Engineer: The target is leucyl/phenylalanyl-tRNA--protein transferase from Deinococcus radiodurans: MLAHMPAARTFLQHPDPLTREIAEGYAGGSFLMDNGDGLRWYGVPGRALVPLTEDAGLHVARRMRRELKHFRPSVDLAFDEVIAGCRGHLPGSPERDGEWISDELVEIYQHLHTTGLAHSFEVWQGDELAGGVLGLALGGAFIAESKFHRLTNGSKAALIHLAEHLDRQGFALLDAQIQNPHLATLGVYEVTDKEYRRLLRRALALDVEL

The starting antibody Fv, numbered sequentially along each chain, is: VH: QVQLQESGPGLVKPSQTLSLTCSFSGFSLSTEGVGVGWIRQPSGKGLEWLAYIYWDDDKSYNPSLKSRLTISKDTSKNQVSLKITSVTAADTAVYFCARDLYYDFRGWYEFDYWGQGTLVTVSS VL: DIQMTQSTSSLSASVGDRVTITCRASQGISNYLSWYQQKPGKAVKLLIYAASTLQSGVPSRFSGSGSGTDYTLTISSLQQEDFATYFCQQYYSYPWTFGQGTKLEIK

Computed backbone of the complex, before any changes:
């Protein structure tokens, strides 16, 4: 029987050196940011994880469940617009204080998109891009790098639709990196860095696609 | 111009319920990513967060005080209310409301606008 | 919980002085730190977020620096209106916690 090559090994052994380097950093539990002093690898002692289903702890209020019907999800239809939205550069998006997605990091995300590691998840109302999530898909782990909205509830809808999509696709892990009080109301929870790396290794062994 | 203002009773007797109102202008609590929270400062002590309420009516409470706290909003009046039950002298503090924004996973979001605070004294 | 410590509770200085206020976290917080200015009877003002980024409308004499567990707020040339209490807050890990404050007084 021929051995499967899990999607994570595809990137960890990718012929492109940059794709391989970035995949290795994320597979080790780190993530990239540029906080004004150059591109750096970061880690956190408590990693924020999004439950993929309501049974697993994702909290979707009744009103939000009604509103989700008005948001149509898609994958990779508006990658550059999602990056621009996440930077606060898209018309109609809220202004953002501080910008950790530098021009250099934009170029990296664009490159990783061409090699299949970086993705955008969009939600639409009619022809309007209402919001989205920028992230990396590495085996059965999705690392949600940034999100934005243009229309009310667009980013919340994008995150919930993403979680449901990942569940349908057999992903094990939706990683939001850093906890905050609003994420906590959605059922987002923290695990220790040690537990995160354990869960990540298991997710990386899965052979799933976004 | 974003502005927030607290109002409260000034003086409350022990065991009663403290009710506070935050009135704000220059933003709406119906806008995604927006939240309003309550922070207090006992005399000569540091700041202690109490509760947040977000645009989607989700709420977050300080775990050590959760059983005594209720936060609510009236979006049409641009108001957020906080109730603290069974007050004691330890609840004597200046109470602030402040705006909080939650756009992103790795945001720089923090309390960007605060009210002036309202003193509440709990005395027998 | 992450504890935020401002080791100096009170600091005396004169107009024109360079002032540095320190804040230490009980663990690394990756620059997820804010500085606030508090004056009696006035709204608290956000000065610095992301450890070093100046909030809109804040005078350039204010600056923030640091990394890991150790952070500083610097006022390069103290003005009369800068006498206030300054406190830090981490927003790296829930629950968010505050330093106890440093009161800056006229010498």
């Amino acid at each position: 029987m021929l051995a499967h090559m899990p999607a994570a090994r595809t990137f960890l052994q990718h012929p492109d050196p940059l794709t391989r380097e970035i995949a290795e950093g994320y597979a080790g539990g780190s993530f990239l940011m540029d906080n004004g002093d150059g591109l750096r690898w970061y880690g956190v002692p408590g990693r924020a994880l999004v439950p993929l289903t309501e049974d697993a702890g994702l909290h979707v209020a009744r009103r939000m469940r009604r509103e989700l019907k008005h948001f149509r999800p898609s994958v990779d239809l508006a990658f550059d617009e999602v990056i621009a939205g996440c930077r606060g550069h898209l018309p109609g998006s809220p202004e953002r204080d501080g910008e950790w997605i530098s021009d250099e990091l934009v170029e990296i995300y664009q490159h990783l998109h061409t090699t299949g590691l970086a993705h955008s998840f969009e939600v639409w109302q009619g022809d309007e891009l209402a919001g989205g999530v920028l992230g990396l898909a590495l085996g059965g782990a999705f690392i949600a790098e940034s999100k934005f909205h243009r229309l009310t509830n667009g980013s919340k809808a994008a995150l919930i639709h993403l979680a449901e999509h990942l569940d349908r696709q057999g992903f094990a892990l939706l990683d939001a990196q850093i906890q905050n009080p609003h994420l906590a109301t959605l059922g987002v929870y923290e695990v220790t860095d040690k537990e995160y790396r354990r869960l990540l290794r298991r997710a990386l062994a899965l052979d799933v696609e976004l | 111009q974003v502005q927030l203002q607290e109002s409260g009773p000034g003086l409350v007797k022990p065991s009663q319920t403290l009710s506070l109102t935050c009135s704000f202008s220059g933003f709406s609590l119906s806008t995604e990513g927006v939240g309003v929270g309550w922070i207090r400062q006992p005399s000569g002590k540091g700041l202690e967060w109490l509760a947040y309420i977000y645009w989607d009516d989700d709420k977050s409470y300080n775990p050590s005080l959760k059983s005594r706290l209720t936060i609510s909003k009236d979006t049409s009046k641009n108001q957020v209310s906080l109730k603290i039950t069974s007050v004691t002298a330890a609840d004597t503090a200046v109470y602030f409301c402040a705006r909080d924004l939650y756009y992103d996973f790795r945001g720089w979001y923090e309390f960007d606008y605060w009210g002036q605070g309202t003193l509440v004294t709990v005395s027998s | 919980d992450i504890q935020m410590t401002q080791s100096t509770s009170s600091l005396s200085a004169s107009v024109g002085d360079r002032v540095t206020i320190t804040c230490r976290a009980s663990q690394g917080i990756s620059n997820y730190l804010s500085w606030y200015q508090q004056k009696p009877g006035k709204a608290v003002k956000l000065l610095i977020y992301a450890a070093s980024t100046l909030q809109s409308g804040v005078p350039s004499r204010f600056s923030g620096s640091g990394s890991g567990t150790d952070y500083t707020l610097t006022i390069s040339s103290l003005q009369q209106e800068d006498f206030a209490t300054y406190f830090c807050q981490q927003y790296y890990s829930y629950p968010w916690t505050f330093g106890q404050g440093t009161k800056l007084e006229i010498k």

Analyst: Every structure and effect on binding here comes from computation, not experiment.

Engineer: What does heavy-chain L101K+Y102E do?

Analyst: Predicted binding barely changes, so the start remains the template, our best so far. In CDR-H3, Glu102 trades tyrosine's contacts with target Asn180 and Pro181 for a salt bridge to Lys147, perhaps an even exchange. Lys101 only grazes target Glu95.

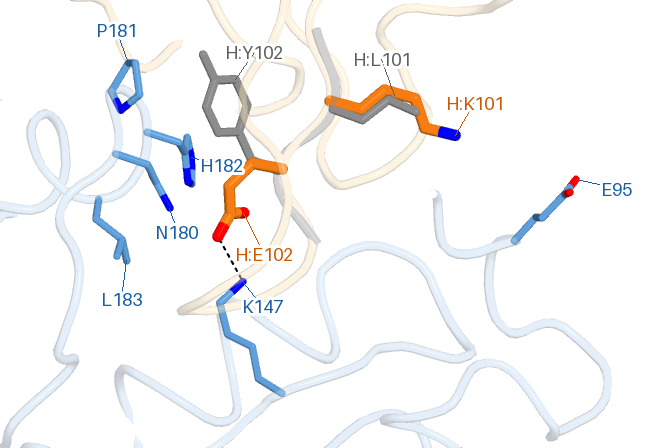
Heavy-chain L101K+Y102E near target Glu95, Lys147 and His182, with old side chains gray, new ones orange and target residues blue. The close-ups each come from a single predicted structure, whose polar contacts are dashed; the discussion ignores those that don't recur across predictions.

Engineer: And heavy-chain Y102E with light-chain S93N?

Analyst: Binding is predicted to hold steady, and the template stays. Glu102 hydrogen-bonds to target Asn180 but leaves Pro181, while Asn93 in CDR-L3 merely brushes the surface.

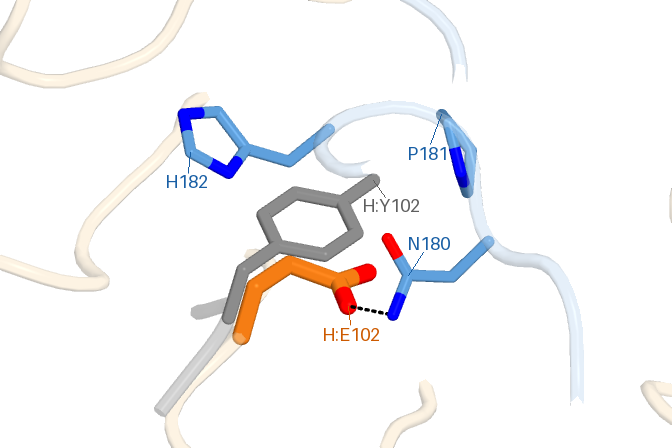
Heavy-chain Y102E beside target Asn180, Pro181 and His182.

Engineer: What about heavy-chain Y102E+Y103S?

Analyst: The pair is predicted to be neutral and is dropped. Ser103 keeps the backbone hydrogen bond to target Lys147 but loses the ring's contacts with Pro94 and His149. Those may matter little, or Glu102's salt bridge to target Lys147 may compensate.

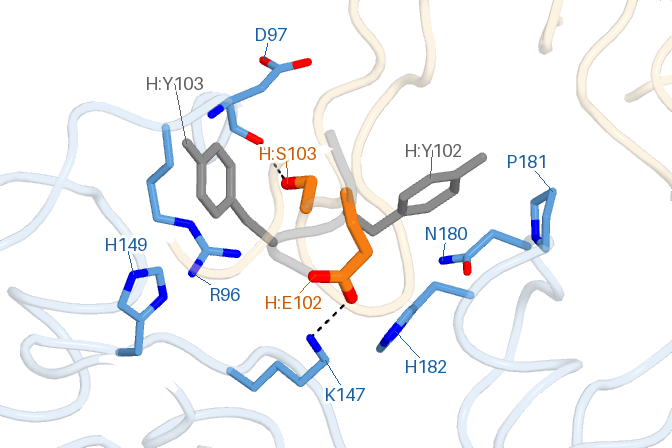
Heavy-chain Y102E+Y103S near target Lys147, His149 and His182.

Engineer: How does heavy-chain D58E fare?

Analyst: It is predicted to strengthen binding greatly and becomes the template. In CDR-H2, aspartate forms a salt bridge with target Lys156 and a hydrogen bond with Thr185. Glutamate gives those up, still rests against Thr185, and hydrogen-bonds to target His59. Its extra methylene probably provides a better reach.

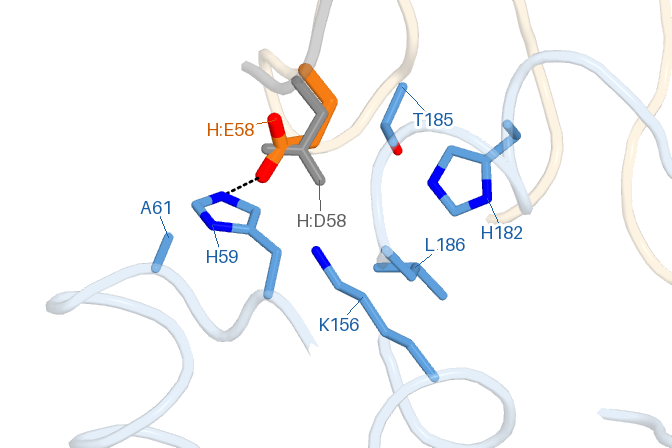
Heavy-chain D58E among target His59, Lys156 and Thr185.

Engineer: Next is heavy-chain E58D+L101T with light-chain S93R.

Analyst: Predicted binding weakens sharply, so the template stands. Asp58 regains target Lys156 but loses His59, Thr101 makes no lasting contact, and Arg93 gains a salt bridge to target Glu190. Given the previous round, the reversion is the likely cause.

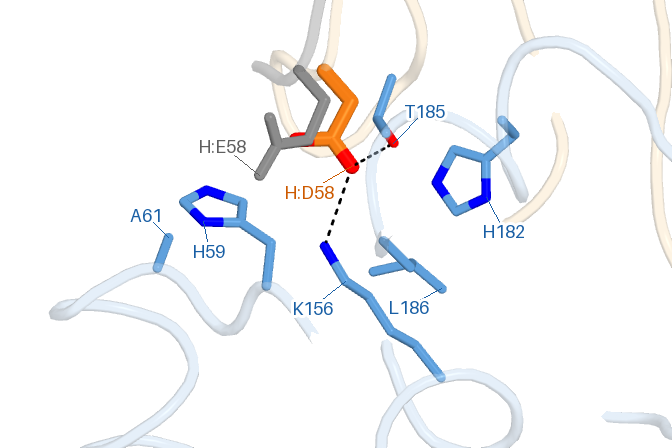
Heavy-chain E58D among target His59, Lys156 and Thr185.

Engineer: And heavy-chain D56E with light-chain A50K+W96Y?

Analyst: This is predicted to weaken binding and is discarded. Glu56 preserves the bonds to target Lys156 and His182, Lys50 reaches the target backbone at Gly98 and Glu99, and Tyr96 reaches it at Gln179. CDR-H3 loses some packing, but the contacts don't clearly explain the decline.

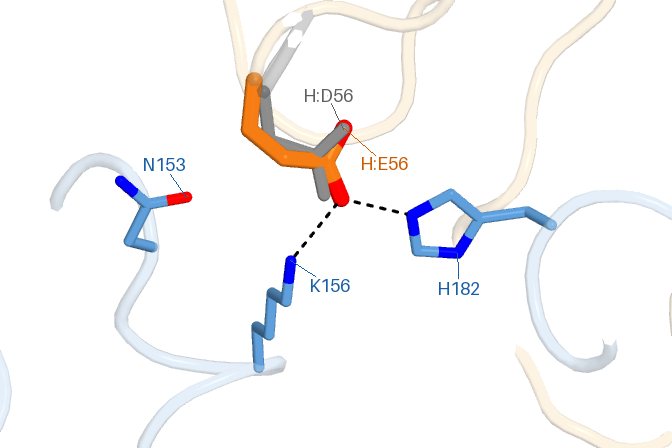
Heavy-chain D56E near target Asn153, Lys156 and His182.

Engineer: What about heavy-chain Y102E with light-chain Y94W+W96R?

Analyst: No real change in binding is predicted, so none is kept. Trp94 and Arg96 cover the same target stretch as their predecessors, Gln179 to Pro181. Hydrogen bonds to target Asn180 and Glu190 appear, while heavy-chain Asp104 loses its bond to target Trp100.

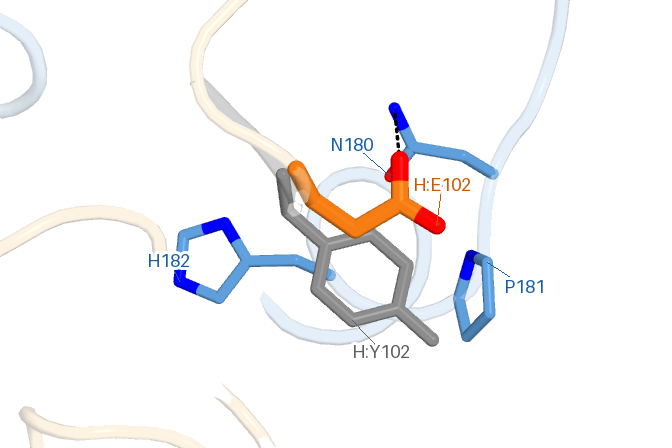
Heavy-chain Y102E against target Asn180, Pro181 and His182.

Engineer: And light-chain S30T+A50K?

Analyst: Predicted binding stays level, leaving the template in place. Thr30 meets target Tyr42 just as serine does. Lys50 adds contact with target Asn35, but packing against target Ile178 is lost elsewhere.

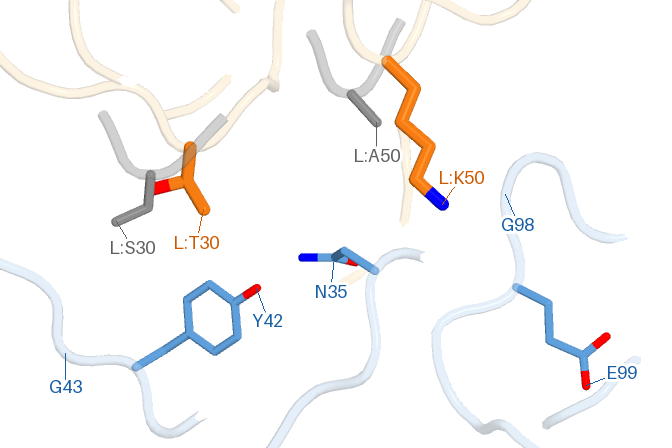
Light-chain S30T+A50K near target Asn35 and Tyr42.

Engineer: What comes of heavy-chain E58D with light-chain A50K+S93N?

Analyst: They are predicted to weaken binding greatly and are dropped. Lys50 and Asn93 hardly reach the target, and Asp58 again forfeits target His59, which points to the shorter acid as the problem.

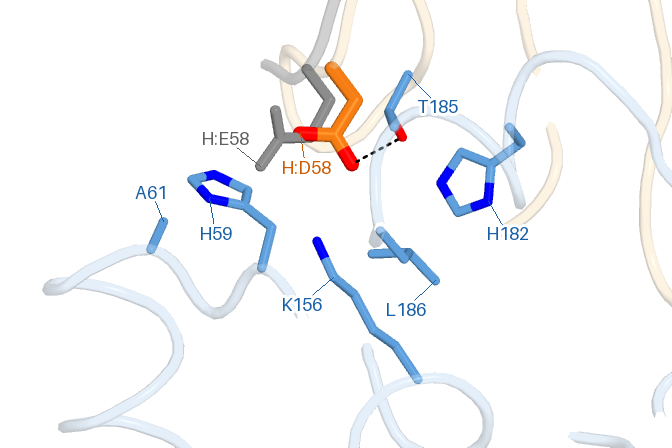
Heavy-chain E58D beside target His59, Lys156 and Thr185.

Engineer: How about heavy-chain D56E+Y102E with light-chain Y94W?

Analyst: A slight predicted strengthening makes this the template. Glu56 keeps its bonds and now lies along target Lys156, Glu102 releases target Pro181, and Trp94 retains tyrosine's partners. Heavy-chain Glu110 also no longer sits near target Asp97, possibly easing repulsion. No single substitution can take the credit.

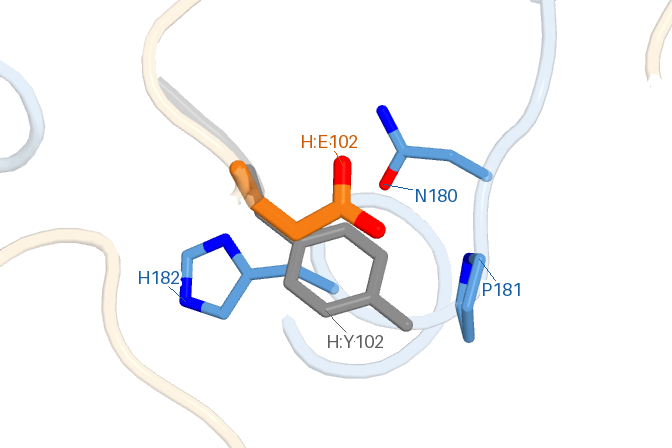
Heavy-chain Y102E near target Asn180, Pro181 and His182.

Engineer: And light-chain T53K+S93K?

Analyst: Binding is predicted to strengthen slightly, and both carry forward. Lys53 in CDR-L2 reaches target Asn35, where threonine has no stable contact. Lys93 exchanges contact with target Pro45 for a salt bridge to Glu190. Either could help.

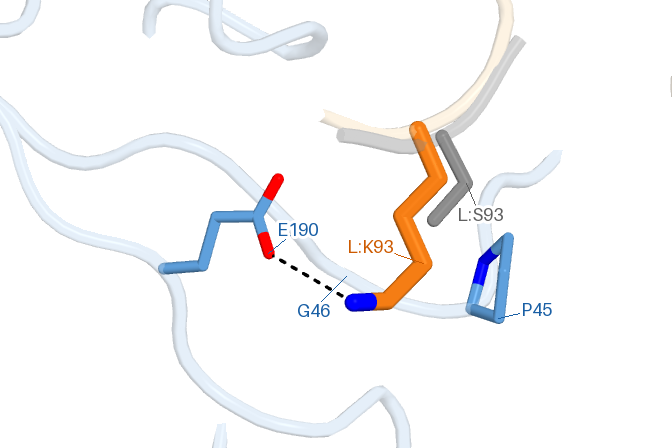
Light-chain S93K near target Pro45, Gly46 and Glu190.

Engineer: What does heavy-chain W108Y do?

Analyst: It leaves predicted binding about the same and isn't adopted. Tryptophan touches target Asn35 and Gly98, whereas tyrosine hydrogen-bonds along the backbone from Gly98 to Trp100. Neighboring CDR-H3 residues lose contacts with target Lys147 and Gln177, perhaps offsetting that.

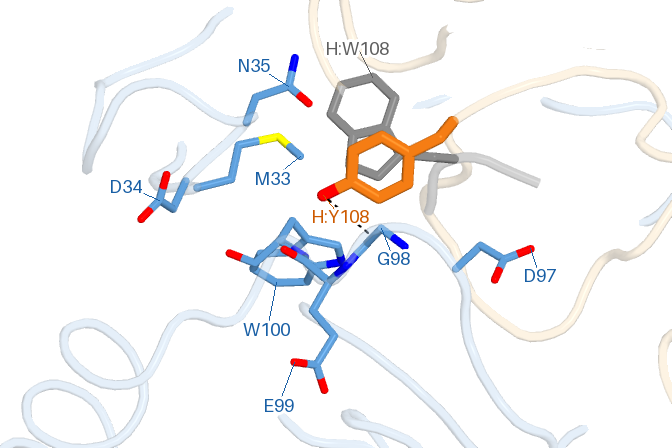
Heavy-chain W108Y near target Asn35, Gly98 and Trp100.

Engineer: And heavy-chain E32L+Y103E+R106N?

Analyst: Predicted binding weakens severely, and the template stays. No reliable bound structure emerges, so any explanation is tentative. Leucine cannot reproduce Glu32's hydrogen bonds to the target backbone at Asn153 to Lys156, and asparagine lacks Arg106's charge for target Glu145. Tyr103's ring goes too, so the effects can't be separated.

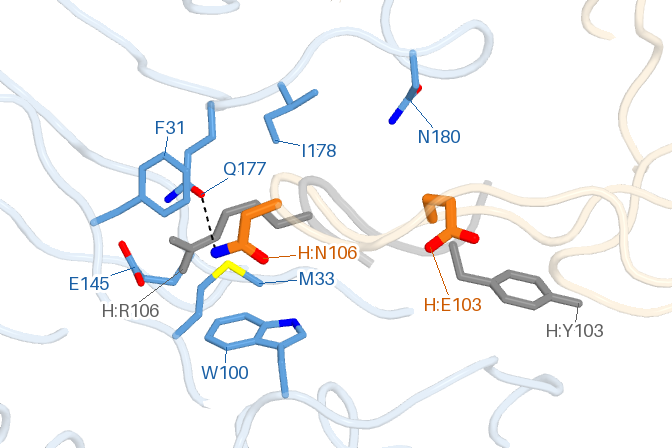
Heavy-chain Y103E+R106N with target Phe31, Trp100, Glu145 and Gln177.

Engineer: Next is heavy-chain W108Y+Y109P with light-chain W96Y.

Analyst: This is predicted to strengthen binding and becomes the template. Tyr96 keeps tryptophan's packing and adds a hydrogen bond to the backbone of target Gln179. Tyr108 shifts onto target Asp97. Pro109 loses tyrosine's faint contacts but may stiffen CDR-H3. That is uncertain, although W108Y alone is neutral and W96Y also appears in a losing round.

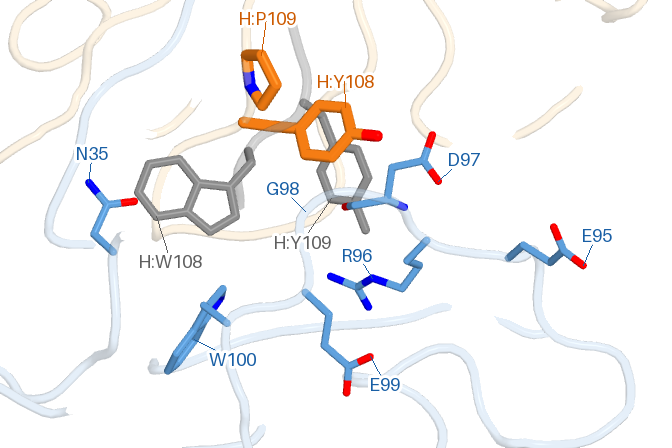
Heavy-chain W108Y+Y109P near target Arg96, Asp97 and Gly98.

Engineer: And heavy-chain Y108W+E110D?

Analyst: Predicted binding strengthens a little, and both enter the template. Trp108 spans target Gly98 as well as Asp97, perhaps thanks to its larger ring. Neither acid at 110 touches the target consistently, so any contribution there is probably indirect.

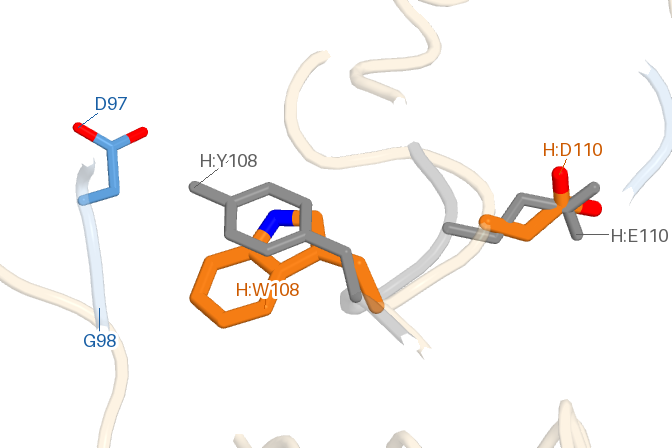
Heavy-chain Y108W+E110D near target Asp97 and Gly98.

Engineer: Which design is best overall?

Analyst: This last template, with heavy-chain D56E+D58E+Y102E+Y109P+E110D and light-chain T53K+S93K+Y94W+W96Y. Its interface is modelled with confidence, and it is predicted to bind far more strongly than the start: VH: QVQLQESGPGLVKPSQTLSLTCSFSGFSLSTEGVGVGWIRQPSGKGLEWLAYIYWEDEKSYNPSLKSRLTISKDTSKNQVSLKITSVTAADTAVYFCARDLEYDFRGWPDFDYWGQGTLVTVSS VL: DIQMTQSTSSLSASVGDRVTITCRASQGISNYLSWYQQKPGKAVKLLIYAASKLQSGVPSRFSGSGSGTDYTLTISSLQQEDFATYFCQQYYKWPYTFGQGTKLEIK

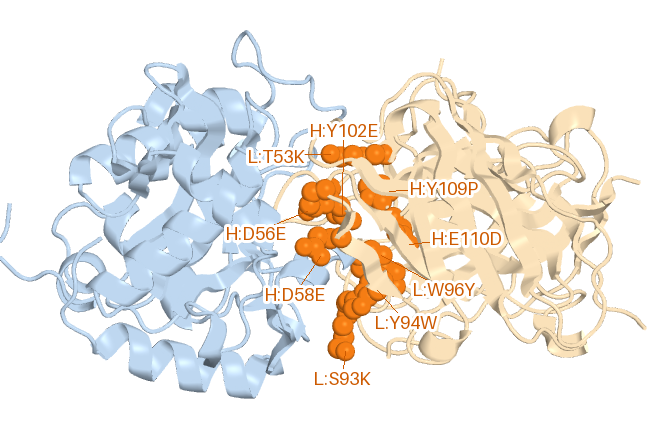
The final complex, with the target pale blue, the binder pale orange and side chains that differ from the start as orange spheres.

Engineer: What does this target want from a binder?

Analyst: The predictions most clearly favor glutamate at heavy-chain 58, long enough to reach target His59. In the final model, it and heavy-chain Glu56 both pair with target Lys156.

They also retain a heavy-chain core, though its members aren't tested singly. Glu32 accepts hydrogen bonds from the target backbone, Asp104 pairs with target Arg96, aromatic Phe105 nestles among target Ala144, Leu159 and Leu183, and Arg106 pairs with target Glu145.

With support only from combinations, they favor light-chain aromatics at 94 and 96 around target Pro181, light-chain Lys93 facing target Glu190, and heavy-chain Pro109. Heavy-chain 102 tolerates tyrosine or glutamate, and 108 tryptophan or tyrosine.

They argue against shortening heavy-chain Glu58, replacing heavy-chain Glu32, Tyr103 and Arg106 together, or assuming that added contacts help: light-chain Lys50 can make new ones, yet appears in no improved design.